# Mutating a nanobody against a DUF2007 domain-containing protein

The target is a DUF2007 domain-containing protein from Pseudonocardiaceae, or possibly one domain of it.

Target sequence: MDVREIIRSNNPVLLSFAASVLAEAGIHHHLAHAHDASLEGSIGVVEQRLLVAPDRYDEAHRLLVDAEALDAPPA

Its site includes a helix bearing V13, L14, S16, F17, S20, V21 and E24, the nearby residues R8, S9 and N11, and an acidic stretch from D66 to A72 that runs from a helix into a loop. The binder is a nanobody (VHH) of 117 residues.

Starting sequence: QLQLVESGGGLVQAGGSMRLSCAASGSIIGSIMGWHRQAPGKQRELVAAISDTRSMYDDSVKGRFTISRDNTKNTVYLQMNSLKVEDTAVYYCARIEVRDYDAETYWGQGTQVTVSS

The predicted pose of the binder on its target:
Amino acid sequence: MDVREIIRSNNPVLLSFAASVLAEAGIHHHLAHAHDASLEGSIGVVEQRLLVAPDRYDEAHRLLVDAEALDAPPA
Amino acid sequence: QLQLVESGGGLVQAGGSMRLSCAASGSIIGSIMGWHRQAPGKQRELVAAISDTRSMYDDSVKGRFTISRDNTKNTVYLQMNSLKVEDTAVYYCARIEVRDYDAETYWGQGTQVTVSS
């Protein structure tokens, strides 16, 4: 039930790559719309959210940074 | 101004092999490079992708396709072995630049791969 957003993007290539990284690691994930898709001007190019469980978030984040699907956080 | 040029496509018999190349006009270091394909009437789908540290494959091509990169030539390759008729598609090279707040995708023009039985 509880989920946490790890990527928000309208880039389907990035989302596919990131989802594949998580799948290879056995981390459950889900893509959801960032906003209601019924809004005018958002037809077919709606931002999506890649969601993971909060207890897997830190692991998923490290994997995505290592895979270069996310920028490393500043030190 | 970044350009991606695919080459190497063509006609091949089932069971055969083919190597695709994607030459970038600038450095590919730090980028995710990928190959996508689109068969007629279908959505474009990810085939394989490679970063500086990882490569990954769609389940339908694992064990048959190998993605690699040559950073000195700014080129990414897709070696396709044991080709099947269902691999027939236009293959597109993609470059994804990831930034803190956004990601940008650059596409090549595509190269046709046709696998005949």

Numbering is sequential along each chain and follows no antibody scheme. All structures and changes in binding described here come from computation, not measurement. Each step mutates the running best, initially the starting design.

## Step 1: D52->S + D100->G

Binder D52, in CDR2, hydrogen-bonds through its backbone to target E68, and D100, in CDR3, does likewise with target D71. Each places one negative charge beside another. Grafting both mutations onto the starting design improves its predicted grip, and they are carried forward.

S52 keeps the backbone bond and adds a side-chain hydrogen bond to target E68, while G100 pairs backbone to backbone with target D71. Binder R54 also gains a salt bridge to target E24. Relief of charge repulsion is a likely reason, though neither mutation is tested alone.

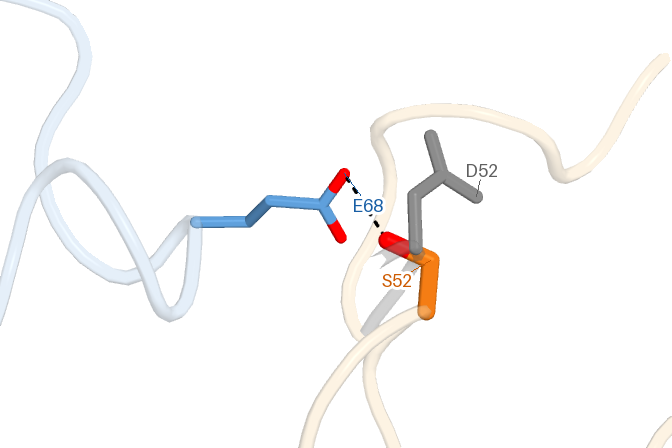
D52->S beside target E68, with the old side chain gray, the new one orange and the target blue. Here and below, any dashes link polar atoms that lie close in one sampled model; some don't hold up in repeat predictions, and the text doesn't count them.

## Step 2: R54->L

Binder R54, in CDR2, lies against target V21 and A67 while pairing with E24. Once R54->L is introduced, the modelled interaction weakens. Leucine keeps the nonpolar contacts but seems to offer nothing in exchange for the lost salt bridge.

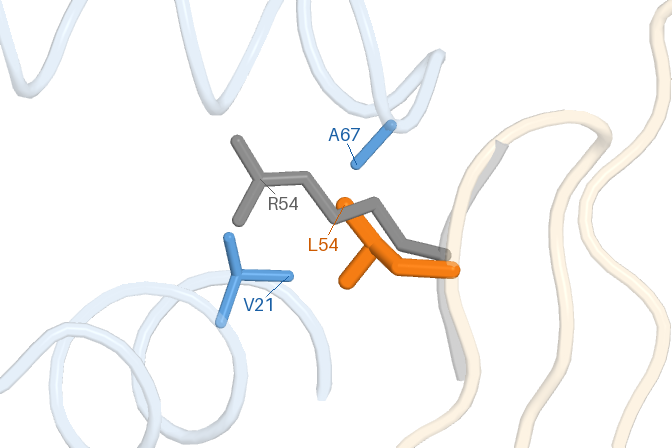
R54->L near target V21 and A67, with the old binder laid onto the new pose.

## Step 3: S52->Q + R54->L + G100->K

Binder S52, R54 and G100 make polar contacts with target E68, E24 and D71, respectively. Carrying these mutations, the binder forms a weaker predicted interaction than the running best does. It cannot be placed reliably on the target, so contacts offer no explanation, although R54->L is already unfavorable alone.

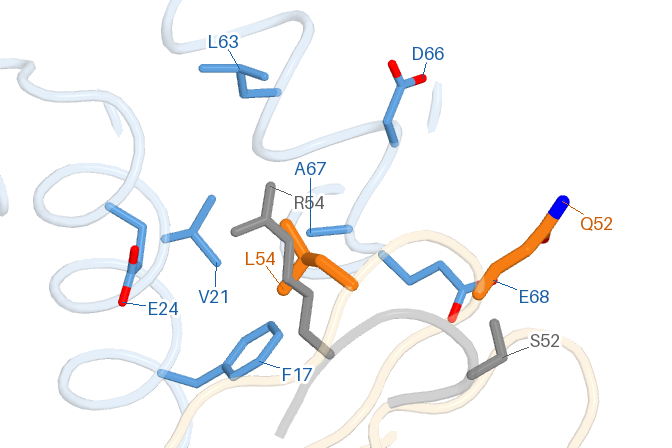
R54->L and S52->Q, with target residues including V21, E24 and E68.

## Step 4: S51->F + R54->W

Binder S51, in CDR2, touches target F17 and E68 and hydrogen-bonds to the backbone of A67, a residue that binder R54 also contacts. Grafting both aromatics onto the running best greatly loosens its computed grip. No dependable arrangement emerges. The bulky rings may crowd this region, but their effects cannot be separated.

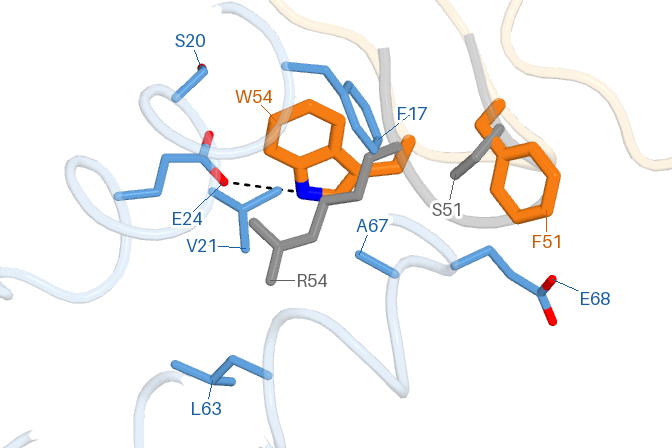
R54->W and S51->F, with target residues including F17, E24 and A67.

## Step 5: S52->R + T105->Y

Binder S52 hydrogen-bonds to target E68, and T105, in CDR3, to target N11. Once both are replaced, the predicted interaction weakens. The geometry is too uncertain to say why, but a positive charge near an acidic patch evidently does not guarantee a gain.

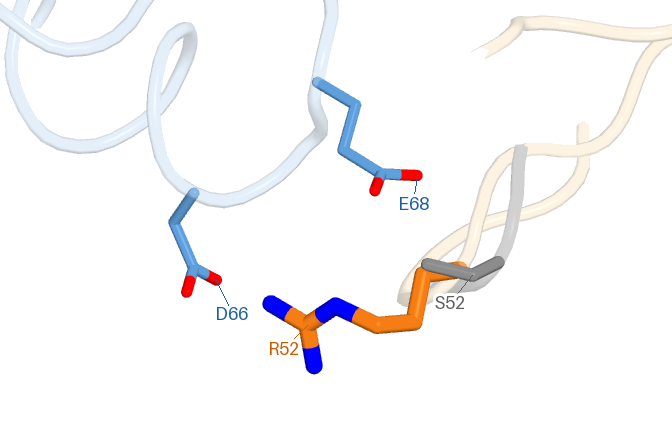
S52->R beside target D66 and E68.

## Step 6: S52->N + R99->V

Binder S52 holds target E68 through both backbone and side chain, whereas R99, in CDR3, only grazes target D71. Carrying this pair, the binder is expected to bind more weakly than the running best.

N52 keeps the backbone bond but loses the side-chain one, and the salt bridge from binder R54 to target E24 disappears. Asparagine may shift CDR2 unfavorably, though V99 could contribute.

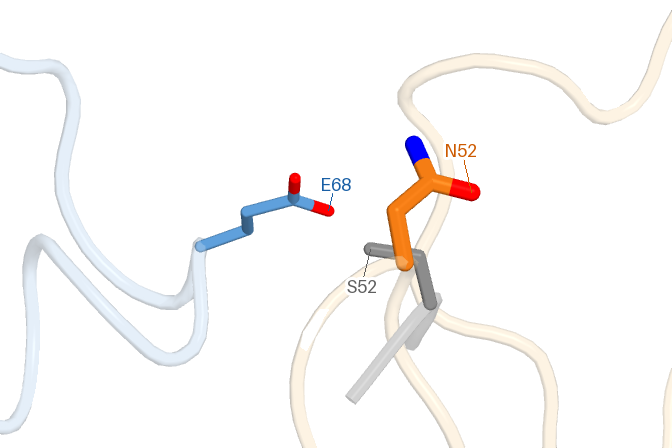
S52->N beside target E68.

## Step 7: A49->F

Binder A49, in CDR2, rests against target F17. Grafting A49->F onto the running best loosens its predicted grip. The new contacts are uncertain, but a space that suits a methyl group plausibly has no room for a ring.

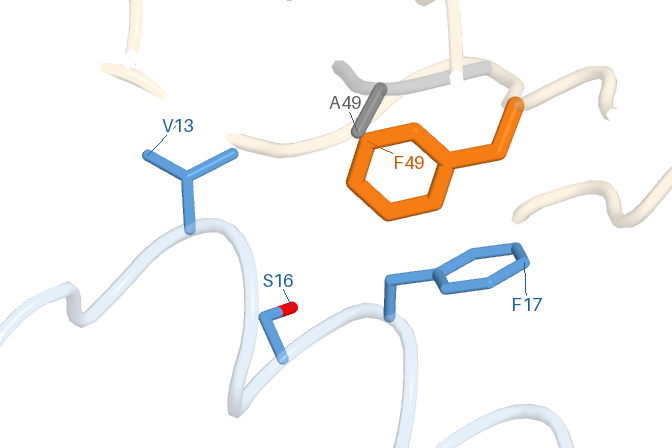
A49->F near target V13, S16 and F17.

## Step 8: R54->F

Binder R54 still contacts target V21 and A67 and forms its salt bridge with E24. Once R54->F is introduced, the modelled interaction strengthens, making this the running best.

F54 lies along the target helix, against F17, S20, V21 and E24. Leucine also gives up the salt bridge, but reaches no new residues. The broad, flat ring probably covers enough of the helix to outweigh that loss.

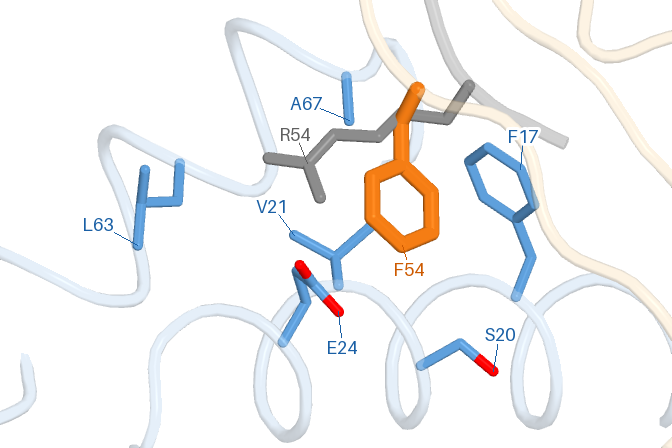
R54->F, with target residues including F17, S20, V21 and E24.

## Step 9: S52->H + T53->V + Y101->W

In CDR2, binder S52 bonds to target E68 and T53 to the backbone of target D66. Y101, in CDR3, brushes target R8. Carrying all three mutations, the binder forms a far weaker predicted interaction than the running best does.

H52 retains only the backbone bond, V53 makes no lasting contact, and W101 merely skims target R8 and S9. Losing the CDR2 hydroxyls and their hydrogen bonds is a likely cause, though no mutation is isolated.

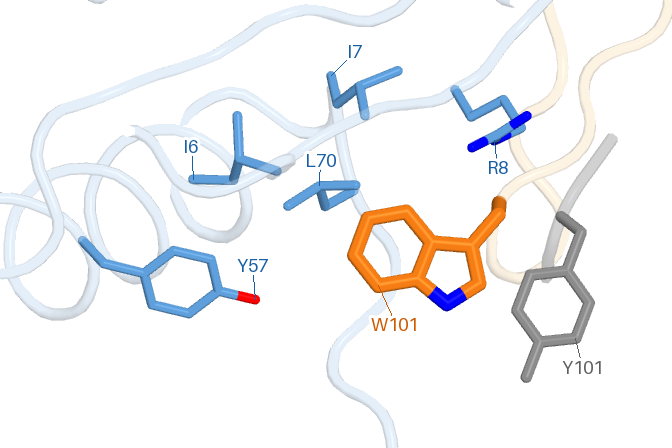
Y101->W, with target residues including I7, R8 and L70.

## Step 10: S52->G + F54->Y + I96->A

Binder S52 bonds to target E68, F54 covers the helix, and I96, in CDR3, meets target V13. Grafting these mutations onto the running best sharply loosens its computed grip. No trustworthy placement results. Removing a hydroxyl and trimming a hydrophobic side chain could both hurt, and tyrosine's share is unknown.

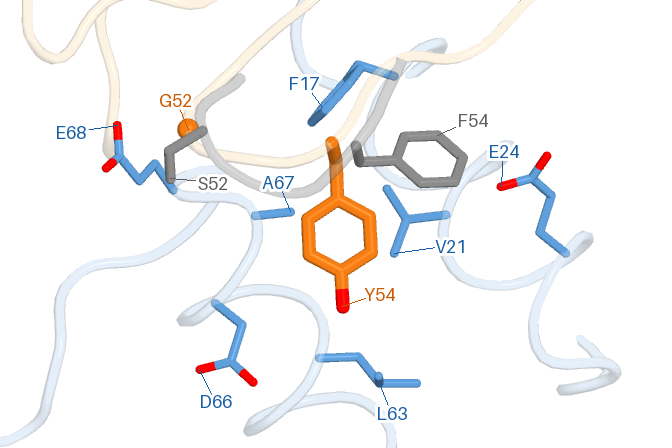
F54->Y and S52->G, with target residues including F17, E24 and E68.

## Step 11: S51->V + S52->W

These binder serines hydrogen-bond to the target's A67 backbone and to E68, respectively. Once both are replaced, the predicted interaction weakens greatly. The complex is too uncertain to read, but larger, greasier side chains may fit poorly where small hydroxyl-bearing ones approach the target closely.

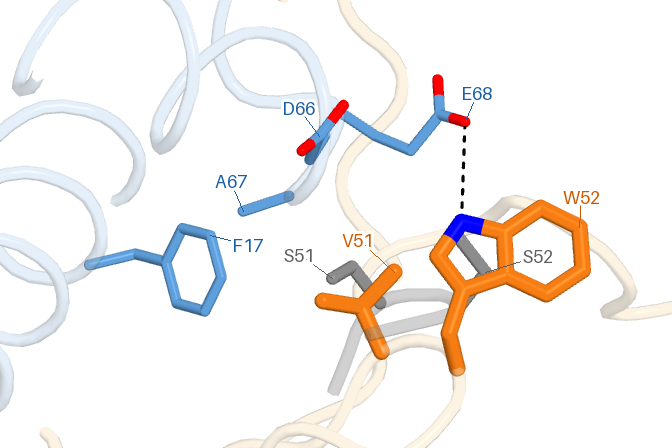
S51->V and S52->W near target F17, D66, A67 and E68.

## Step 12: A103->S

Binder A103, in CDR3, sits against target N11 and L14. Carrying A103->S, the binder roughly matches the running best in predicted binding, and the mutation is not kept. Serine only lightly touches target S9, N11 and L14, suggesting that close packing here contributes little.

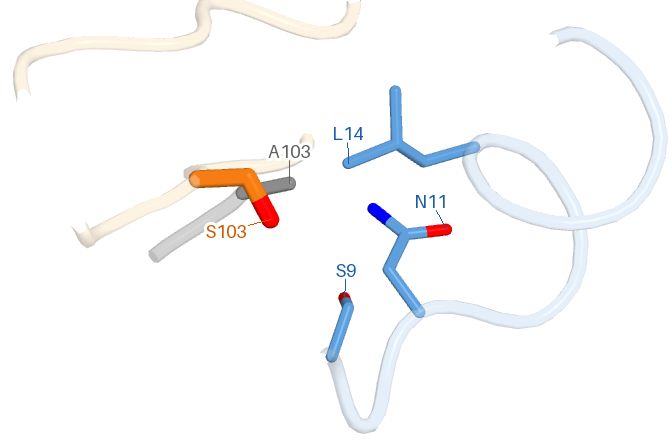
A103->S near target S9, N11 and L14.

## Step 13: Y101->D + A103->S

Binder Y101 has marginal contact with target R8, and A103 meets target N11 and L14. Grafting both mutations onto the running best leaves its computed grip about unchanged, so neither is kept. D101 remains peripheral, while S103 hydrogen-bonds to target N11. Such a bond may simply replace one made with water.

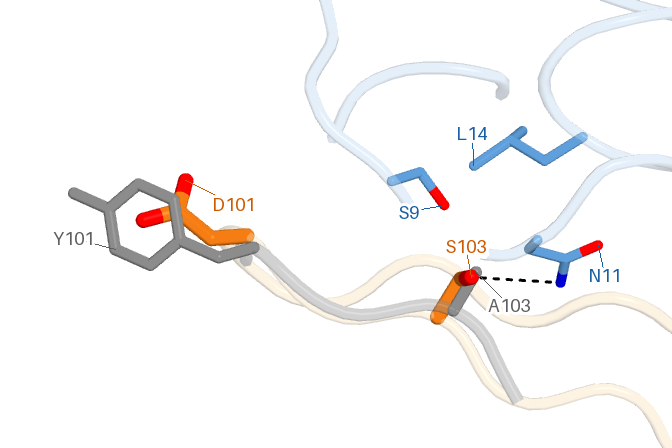
A103->S and Y101->D, with target S9, N11 and L14.

## Step 14: S52->N + F54->T

Binder S52 bonds to target E68, and F54 spans target F17, S20, V21 and E24. Once both mutations are introduced, the modelled interaction becomes far weaker.

N52 bonds to target E68 through its side chain but loses the backbone bond, and T54 reaches only target F17. Lost helix coverage probably compounds the disturbance at binder position 52.

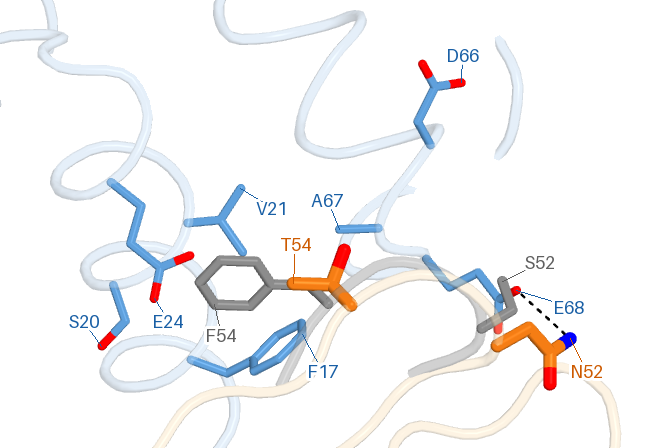
F54->T and S52->N, with target residues including F17, V21 and E68.

## Step 15: V98->G

Binder V98, in CDR3, nestles against target A69 and L70. Carrying V98->G, the binder forms a weaker predicted interaction than the running best does. Glycine makes no stable contact. Binder R99 now meets target E68, L70 and D71, but apparently cannot make up for valine's hydrophobic packing.

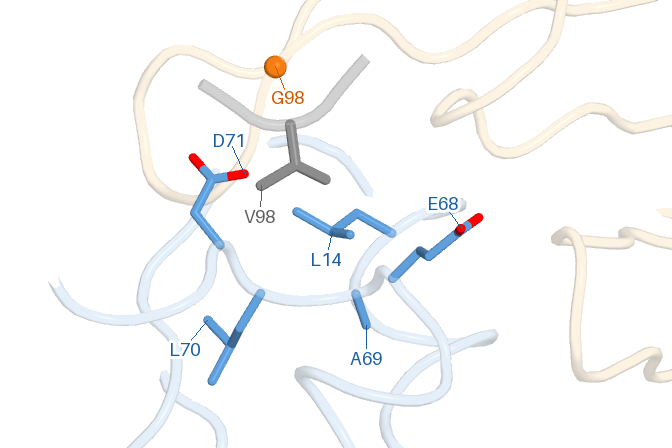
V98->G, with target residues including A69, L70 and D71.

## Step 16: S31->N + F54->H + R99->H

Binder S31, in CDR1, grazes target E68, F54 lies along the helix, and R99 brushes target D71. Grafting these mutations onto the running best improves its predicted grip, and all three are carried forward.

H54 preserves the ring's contacts and adds hydrogen bonds to target S20 and E24. Binder A103 also gains a backbone bond to target N11. Because N31 stays marginal and H99 has no persistent contact, H54 is the likeliest contributor, although it is not tested alone.

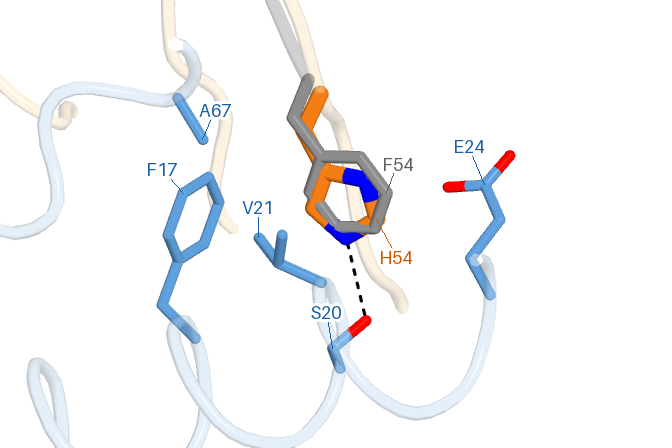
F54->H near target F17, S20, V21, E24 and A67.

## Step 17: H54->Y + Y101->D

Binder H54 bonds to target S20 and E24, and in this running best Y101 leans on target L70 and A72. Once both are replaced, the computed interaction weakens.

Y54 still covers the helix and bonds to target S20, but loses the bond to E24. D101 gives up the loop contacts and only skims target R8. Either loss could matter: Y101->D is tolerated in step 13, but there the tyrosine has little contact to lose.

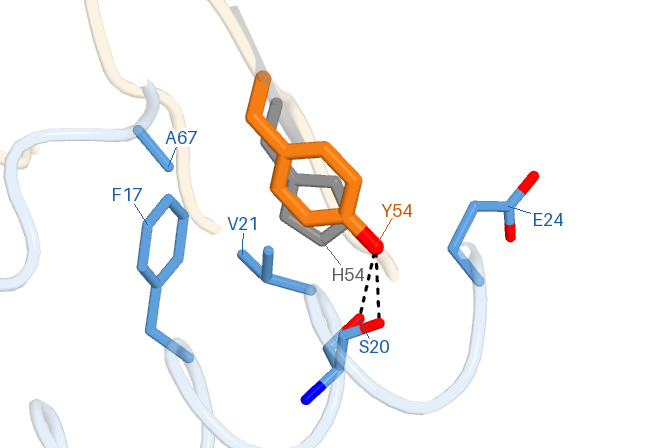
H54->Y near target F17, S20, V21, E24 and A67.

## Step 18: N31->T + H54->F + H99->R

Binder N31 lightly touches target E68, H54 bonds to the helix, and H99 has no steady partner. Carrying these mutations, the binder is predicted to bind more weakly than the running best.

F54 keeps the packing but cannot hydrogen-bond to target S20 or E24, while T31 and R99 are peripheral. This supports a role for histidine's polar atoms, again without isolating it.

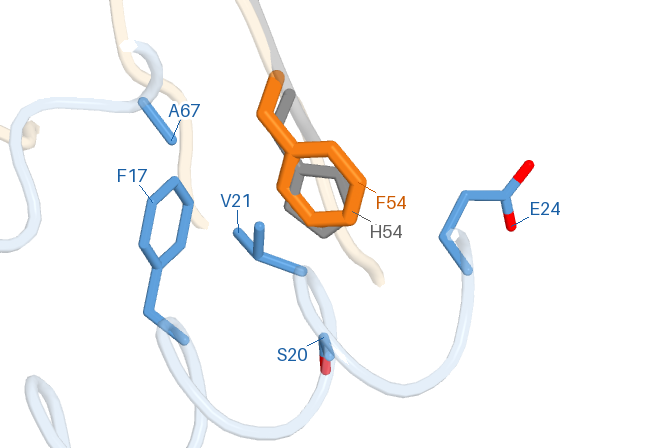
H54->F near target F17, S20, V21, E24 and A67.

## The overall best

The design from step 16 ranks highest, differing from the start by S31->N + D52->S + R54->H + R99->H + D100->G. Its predicted binding is far better than the start's, and its interface is modelled with moderate confidence.

Final sequence: QLQLVESGGGLVQAGGSMRLSCAASGSIIGNIMGWHRQAPGKQRELVAAISSTHSMYDDSVKGRFTISRDNTKNTVYLQMNSLKVEDTAVYYCARIEVHGYDAETYWGQGTQVTVSS

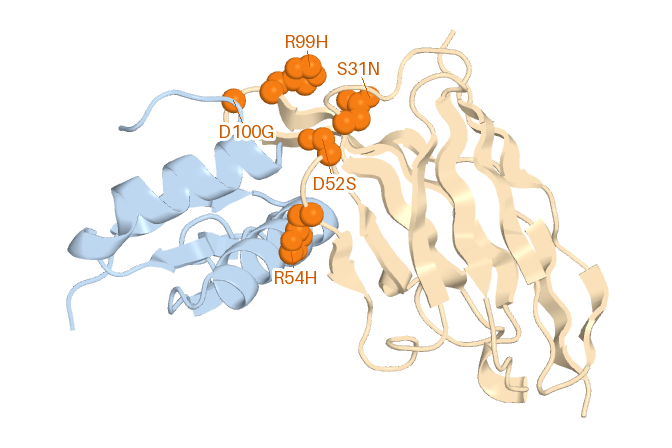
The final complex, with the target pale blue, the binder pale orange and side chains that differ from the start as orange spheres.

## What this target wants from a binder

The predictions favor a compact ring at binder position 54, lying along the target helix from F17 to E24. Phenylalanine outperforms arginine, and the best design has histidine, which adds hydrogen bonds. Beside the target's acidic stretch, they favor small, uncharged binder residues: S51, S52 and T53 for their hydroxyls, and G100 for backbone pairing.

The modelled interface also rests on binder I32 and M56 against target F17, a small A49 beside that same ring, H36 and I96 against target V13, and a hydrophobic V98 against target A69 and L70. Binder Y101 meets the target loop, T105 bonds to target N11, and position 103 accepts alanine or serine.

The predictions argue against bulk at binder position 49, leucine at 54 and removal of the side chain at 98. They also disfavor aspartates at 52 and 100 and replacement of the hydroxyl-bearing residues at 51 to 53, though that evidence comes only from combined mutations.